The target is the thiol:disulfide interchange protein DsbD N-terminal domain-containing protein from Guyparkeria sp. SB14A.

Target sequence: MAEAAETTGGPGETRDHVAVEARAVEGGAAIIVRLAIDEGFHINANPASEDFLVPTRVTALDGEIGPIDYPEGRPFRAEFARSAIDVYEGVIELRVPVTGGMPTRLLLDLQACDDEVCLAPDEVEVAVDQGGE

Starting minibinder sequence: NFNPPKKISILLPKLEELPKEEREEMLRVMDEIIEIVEESSSLDEIIERVEELAEKYPDIEITIMDRKDEGALNILIERKENKEVQIMMGVR

Backbone model:
Amino acid sequence: MAEAAETTGGPGETRDHVAVEARAVEGGAAIIVRLAIDEGFHINANPASEDFLVPTRVTALDGEIGPIDYPEGRPFRAEFARSAIDVYEGVIELRVPVTGGMPTRLLLDLQACDDEVCLAPDEVEVAVDQGGE
Amino acid sequence: NFNPPKKISILLPKLEELPKEEREEMLRVMDEIIEIVEESSSLDEIIERVEELAEKYPDIEITIMDRKDEGALNILIERKENKEVQIMMGVR
């Protein structure tokens, strides 16, 4: 049973605009992380275009994962940036290789921005759905 | 291994939209963080000192993204009641 105790909306946090799911695939050889990003928002690609931007990044809280081939972002010109920045929008999937024990939880570094401001970066913990290793 | 940060990258969108006193407070916090970065010998020391600094500024929220495994930090400075005005810092 889940119980929501939110009585007011906050000012908007990164996690409010990115839905994250993680699922073991390939018989446990990999995890697919699916990110669904709200319309009007984007997150930074990996690598990020500027040092003051937080890139999308996945780490394992347990187990052992290998290097991730992050998809190519697309250029986006935001009012806050001096030049186009590489971003992810819409729905993306990341393939996370498993090189040791299967992680049960992953940690995502995310920073959602619209075309005027970035929201604070966030660390979002996600459980790995291990249906049928 | 002794390898202090070498670079601070900063973006200050819309800072001129704040009243003078609030803008000067934000810039003072930024300047204090720059000094902390320059004086500190590790990213962990920077994090600790910035968290202590934040306690002095009740109207300001400081968010730190710890990327020490990549040799980096991100620091976002905002006013708690006006999140449109930001100072974004990358420390590497």

All structures and outcomes here are computed predictions, and none has been checked by experiment.

## Round 1

What does Arg67Lys + Lys83Arg, in strand 2 and a loop, do to the starting binder?

Prediction: The pair is expected to hurt greatly, so the starting design remains the baseline. Binder Arg67 lies against target Pro55, near the like-charged target Arg57, while binder Lys83 has no lasting partner. The variant cannot be placed reliably, and neither substitution can be singled out here.

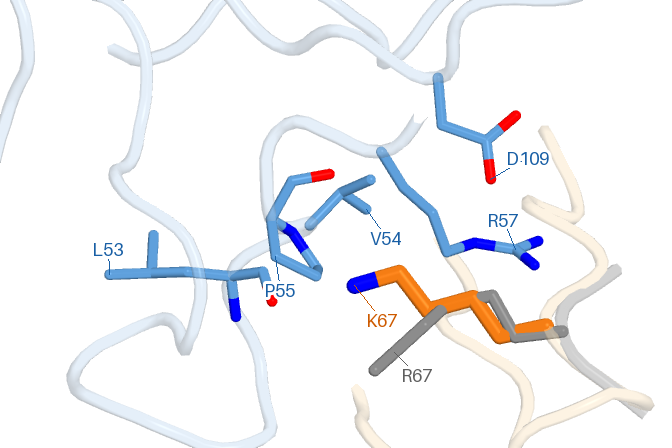
Arg67Lys overlaid on the baseline pose, with the old side chain gray, the new one orange, and target residues, including Pro55 and Arg57, blue. In every panel, a dashed line is a polar contact in that particular model; the text goes by what most predictions agree on, which may be fewer bonds.

## Round 2

How does Glu84Gln, in a binder loop, fare?

Prediction: It is predicted to be beneficial and joins the baseline. Glutamate only grazes target Val117, whereas glutamine also brushes target Glu116. Removing a negative charge near that acidic residue may ease repulsion.

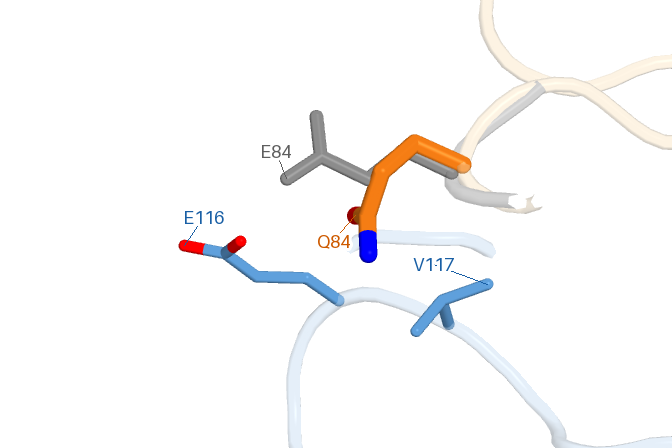
Glu84Gln beside target Glu116 and Val117.

## Round 3

What follows from Glu70Gly, in the loop after binder strand 2?

Prediction: The variant is predicted to bind worse and is dropped. Glycine gives up the glutamate's packing and salt bridge with target Arg57. Binder Lys68 gains salt bridges to target Asp109 and Glu123, and binder Arg67 a hydrogen bond to the target Asp51 backbone, apparently without repaying the loss.

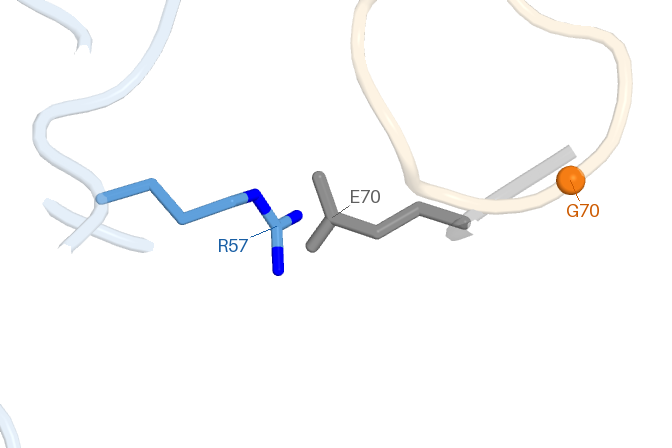
Glu70Gly beside target Arg57.

## Round 4

Does Arg67Tyr, on binder strand 2, help or hurt?

Prediction: It is expected to hurt badly, so arginine stays. Arginine rests on target Pro55, but with tyrosine no dependable binding mode emerges. A rigid, neutral ring may be a poor substitute for a long, charged side chain.

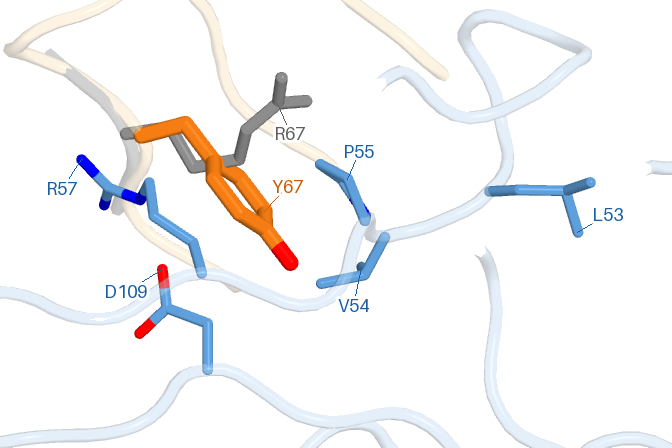
Arg67Tyr overlaid on the baseline pose near target Pro55 and Arg57.

## Round 5

What is the effect of Asp69Ala, in a binder loop?

Prediction: This is predicted to be strongly deleterious and is discarded. Aspartate forms a salt bridge with target Arg57, which alanine cannot do, and the variant's placement becomes uncertain. Together with round 3, this suggests that Arg57 needs acidic partners.

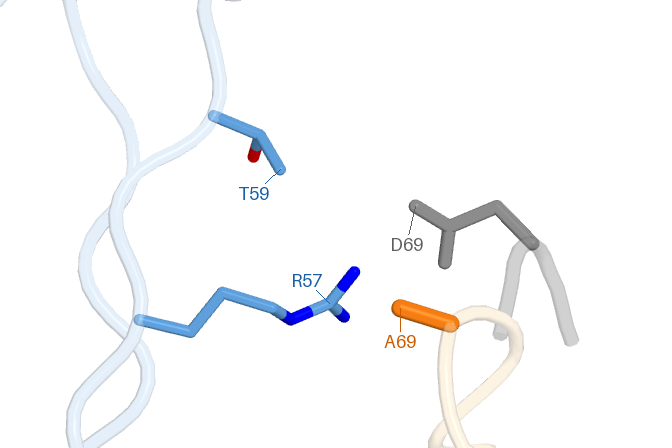
Asp69Ala overlaid on the baseline pose near target Arg57 and Thr59.

## Round 6

How does the binder respond to the loop substitution Gln84Met?

Prediction: It is predicted to bind much worse, and glutamine is retained. The light contact with target Glu116 and Val117 disappears, and the binder docks differently, leaving methionine without a consistent partner. The position may prefer a polar but uncharged side chain.

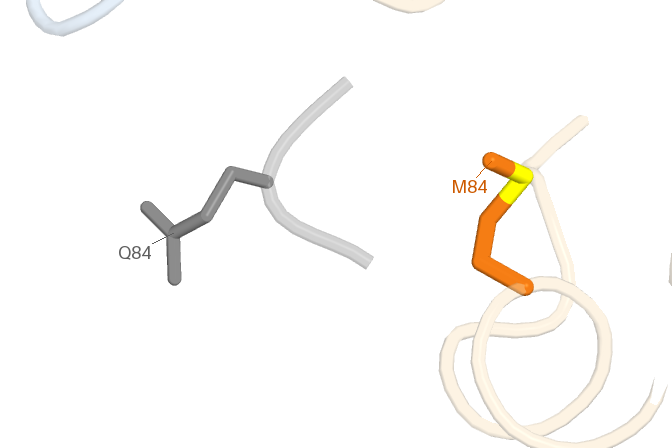
Gln84Met with the old binder overlaid on the new pose and no target residue close enough to draw.

## Round 7

What does Arg67Lys do on its own in binder strand 2?

Prediction: It is expected to hurt severely and is set aside. Arginine's packing against target Pro55 gives way to an uncertain complex. Lysine is also positive, so charge alone seems insufficient.

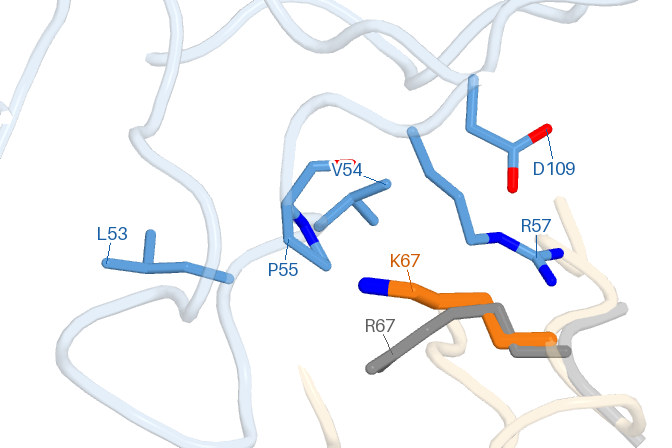
Arg67Lys overlaid on the baseline pose near target Pro55 and Arg57.

## Round 8

What happens with Asn74Trp, on binder strand 3?

Prediction: Much worse binding is predicted, so asparagine remains. It hydrogen-bonds to the backbone of target Asp51 and Phe52 and touches Val54. Tryptophan keeps the Phe52 bond and lies against target Phe52, Val54, Ala120 and Pro121, but loses the Asp51 bond. Binder Thr63 also leaves Ala120 and Pro121, perhaps crowded out by the ring.

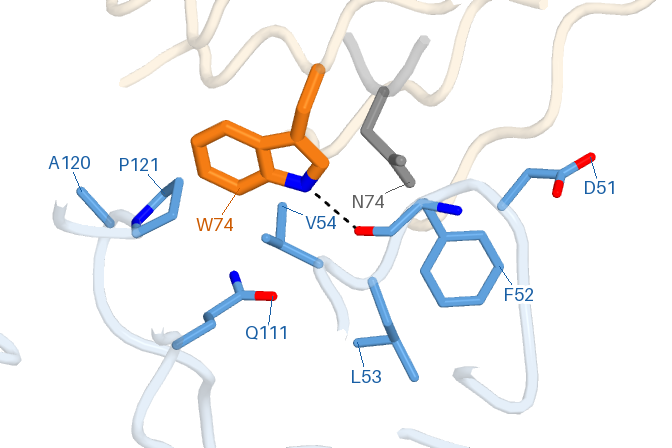
Asn74Trp among target Asp51, Phe52, Val54, Ala120 and Pro121.

## Round 9

What happens with Leu76Phe, also on binder strand 3?

Prediction: Better binding is predicted, and this becomes the baseline. Leucine touches target Ala120 and Pro121, while phenylalanine spans Val54, Gln111 and Pro121, plausibly filling the space better. Binder Lys14 now leans on target Glu116 and Val117. The target Cys118 backbone trades its hydrogen bond with binder Gln86 for one with the binder Val85 backbone.

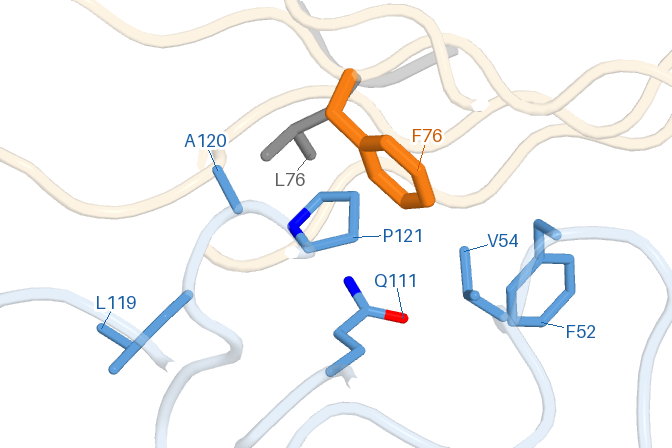
Leu76Phe among target Val54, Gln111, Ala120 and Pro121.

## Round 10

How does Met65Trp, on binder strand 2, compare with the baseline?

Prediction: It is predicted to be deleterious and is not kept. Tryptophan retains methionine's contacts with target Val54, Asp109, Pro121 and Glu123 and adds Asp122, but binder Thr63 loses Pro121. The extra bulk may disturb neighboring packing.

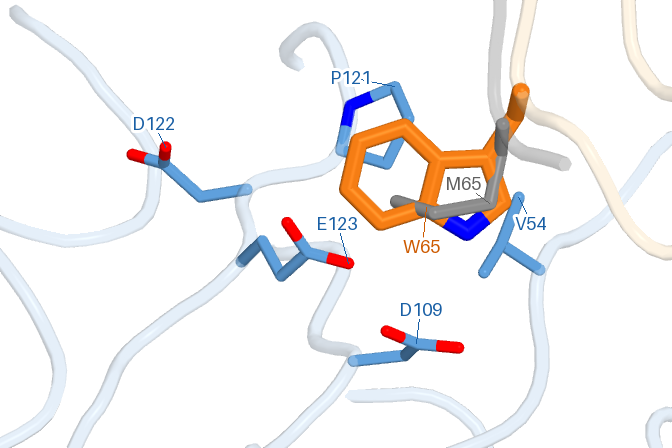
Met65Trp against target Val54, Asp109, Pro121, Asp122 and Glu123.

## Round 11

What does Met65Tyr do at the same binder position?

Prediction: Tyrosine is expected to hurt greatly, so methionine stays. It touches the same residues and adds a hydrogen bond to target Asp109. However, binder Thr63 parts from target Pro121, and binder Val85 loses its backbone bond to target Cys118. Flexible methionine probably fits more easily than either ring.

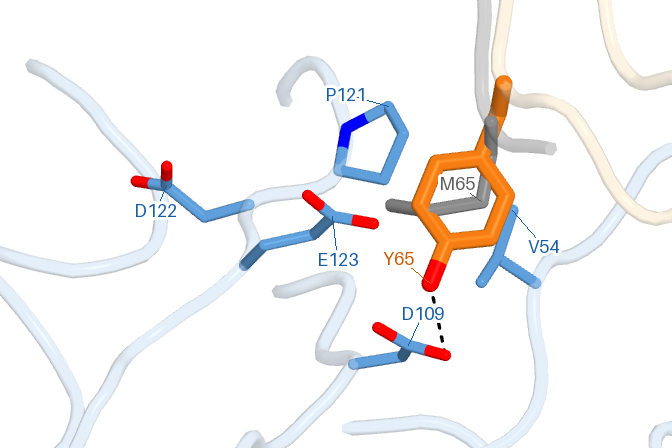
Met65Tyr against target Val54, Asp109, Pro121 and Glu123.

## Round 12

Does Leu11Ile, on binder strand 1, help or hurt?

Prediction: The substitution is predicted to be highly deleterious and is dropped. Leucine nestles against target Phe52 and Phe80, whereas the isoleucine variant has no trustworthy placement. Both are hydrophobic, so this aromatic patch may be sensitive to where the side chain branches.

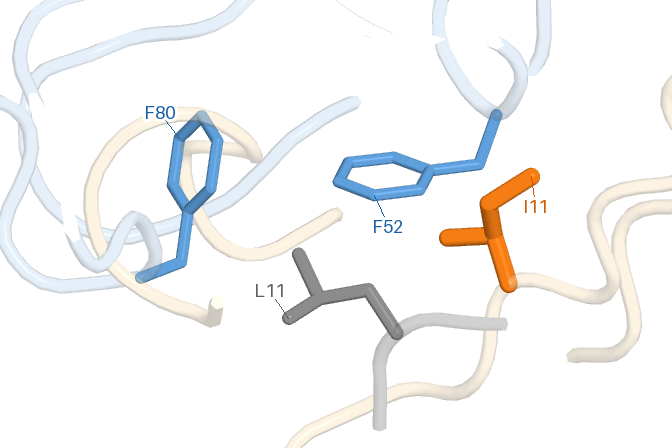
Leu11Ile overlaid on the baseline pose near target Phe52 and Phe80.

## Round 13

What comes of the charge reversal Arg67Glu on binder strand 2?

Prediction: The variant is predicted to bind far worse, and the baseline stands. Glutamate might in principle attract target Arg57, yet no reliable complex emerges. Arginine's fit against target Pro55 may matter more.

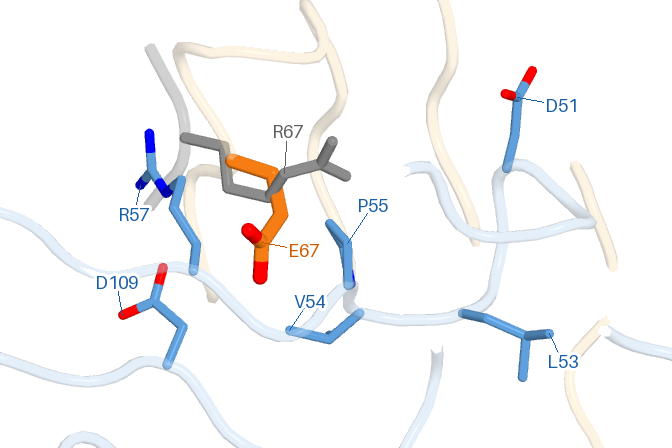
Arg67Glu overlaid on the baseline pose near target Asp51, Pro55, Arg57 and Asp109.

## Round 14

How does the loop substitution Gln84Met fare now that the binder carries Phe76?

Prediction: It is again expected to hurt badly and is discarded. Glutamine now sits against target Val117, and methionine leaves the docking unresolved. A hydrophobic neighbor apparently does not make a hydrophobic replacement suitable.

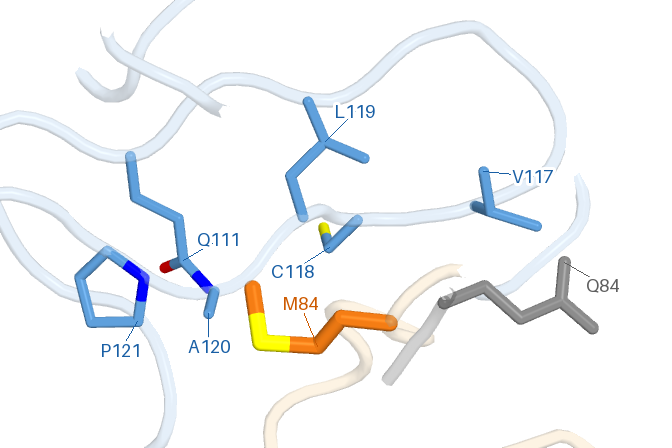
Gln84Met overlaid on the baseline pose near target Val117, Cys118 and Leu119.

## Round 15

What does Leu11Tyr + Phe76Lys, on binder strands 1 and 3, bring?

Prediction: The pair is predicted to be strongly deleterious and is rejected. The binder docks differently, with its Tyr11 on target Pro11 and Leu119 instead of Phe52 and Phe80. Binder Lys76 keeps none of phenylalanine's contacts with target Val54, Gln111 and Pro121. Added polarity at either hydrophobic position could be responsible.

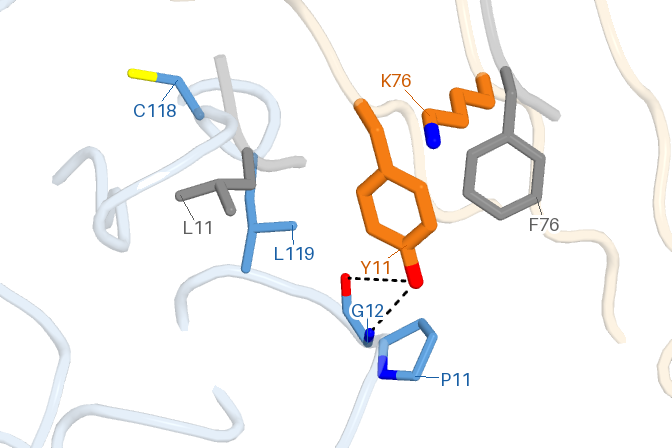
Leu11Tyr + Phe76Lys near target Pro11, Cys118 and Leu119, with the old binder overlaid on the new pose.

## Round 16

What does Lys83Arg do on its own in its binder loop?

Prediction: It is expected to hurt severely, leaving the baseline unchanged. Lysine only skims target Pro11 and Leu119, yet the arginine variant cannot be positioned with confidence. These faint contacts do not explain so large an effect.

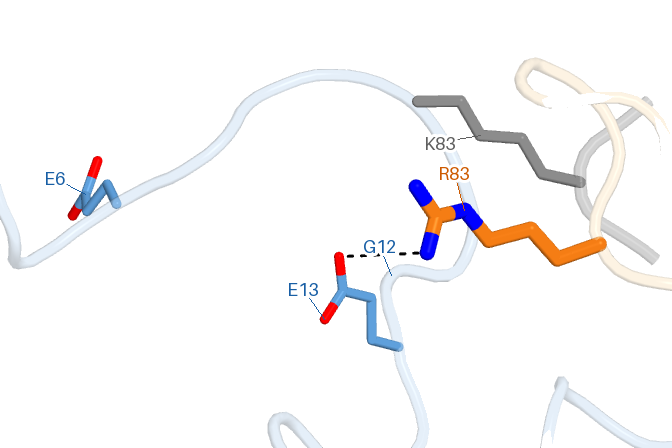
Lys83Arg with target Glu6, Gly12 and Glu13.

## Round 17

How does Arg67Lys, on binder strand 2, fare with Phe76 present?

Prediction: Far worse binding is predicted again, so arginine is kept. This time the binder docks, but lysine only grazes target Pro55 and Arg57, and binder Glu70 no longer packs against Arg57. Arginine's reach and flat guanidinium group may be what all its replacements lack.

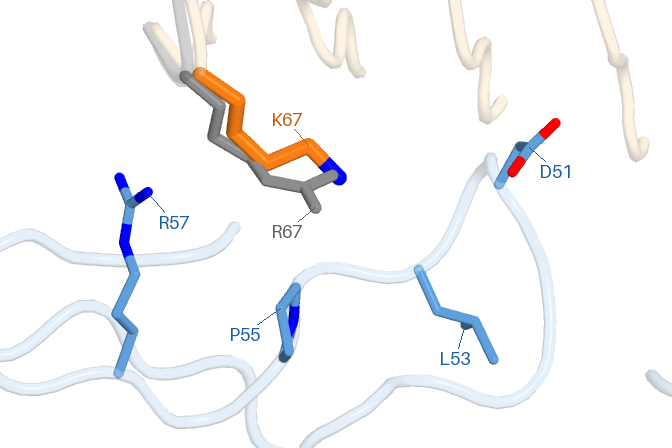
Arg67Lys near target Asp51, Leu53, Pro55 and Arg57.

## Round 18

What does Pro13Ile + Lys83Pro, in binder strand 1 and a loop, bring?

Prediction: The pair is predicted to be strongly beneficial and becomes the baseline. Binder Pro13 hardly reaches target Phe80, whereas isoleucine settles against Phe80 and Val117. Binder Pro83 loses lysine's faint contacts with target Pro11 and Leu119. Binder Phe76 shifts from target Val54 and Gln111 onto Cys118, Leu119 and Ala120, and binder Lys14 stops packing against target Glu116. Fuller hydrophobic coverage, a stiffer loop or both may contribute, since neither substitution is tried alone.

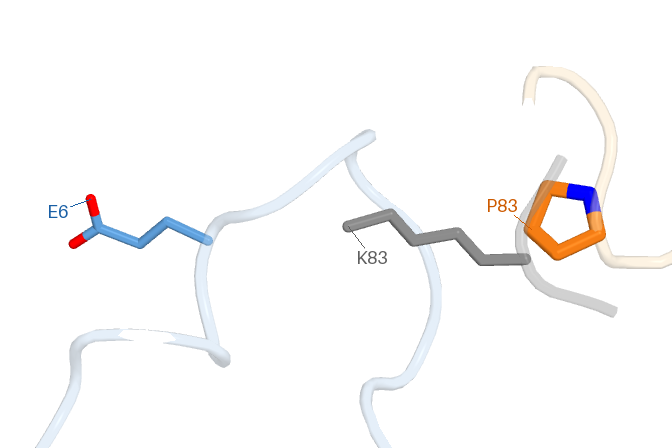
Lys83Pro with target Glu6.

## What the predictions favor

The best design carries Pro13Ile + Leu76Phe + Lys83Pro + Glu84Gln. It is predicted to bind far better than the start, with a confidently modelled interface.

Final sequence: NFNPPKKISILLIKLEELPKEEREEMLRVMDEIIEIVEESSSLDEIIERVEELAEKYPDIEITIMDRKDEGALNIFIERKENPQVQIMMGVR

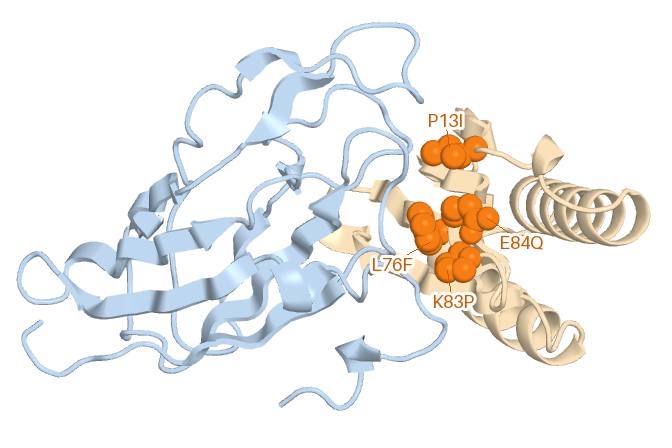
The final complex, with the target pale blue, the binder pale orange and side chains that differ from the start as orange spheres.

The predictions favor well-fitted hydrophobic side chains on the binder's strands: Leu11 on target Phe52 and Phe80, flexible Met65 on target Val54 and Pro121, and aromatic Phe76 along target Cys118 to Pro121. Binder Ile13, on target Phe80 and Val117, is favored in combination with binder Pro83.

Among polar binder residues, they favor Asn74 for bonding to the target backbone, acidic Asp69 and Glu70 facing target Arg57, Arg67 against target Pro55, and neutral Gln84. The salt bridges from binder Lys7 and Arg92 to target Asp51 and from binder Lys14 to target Glu116 remain unprobed, as do the contacts of binder Thr63, Gln86 and Met88.

They disfavor large rings at binder positions 65 and 74, methionine at 84, and removing the acids at 69 or 70. Even the conservative Leu11Ile, Arg67Lys and Lys83Arg are expected to hurt greatly.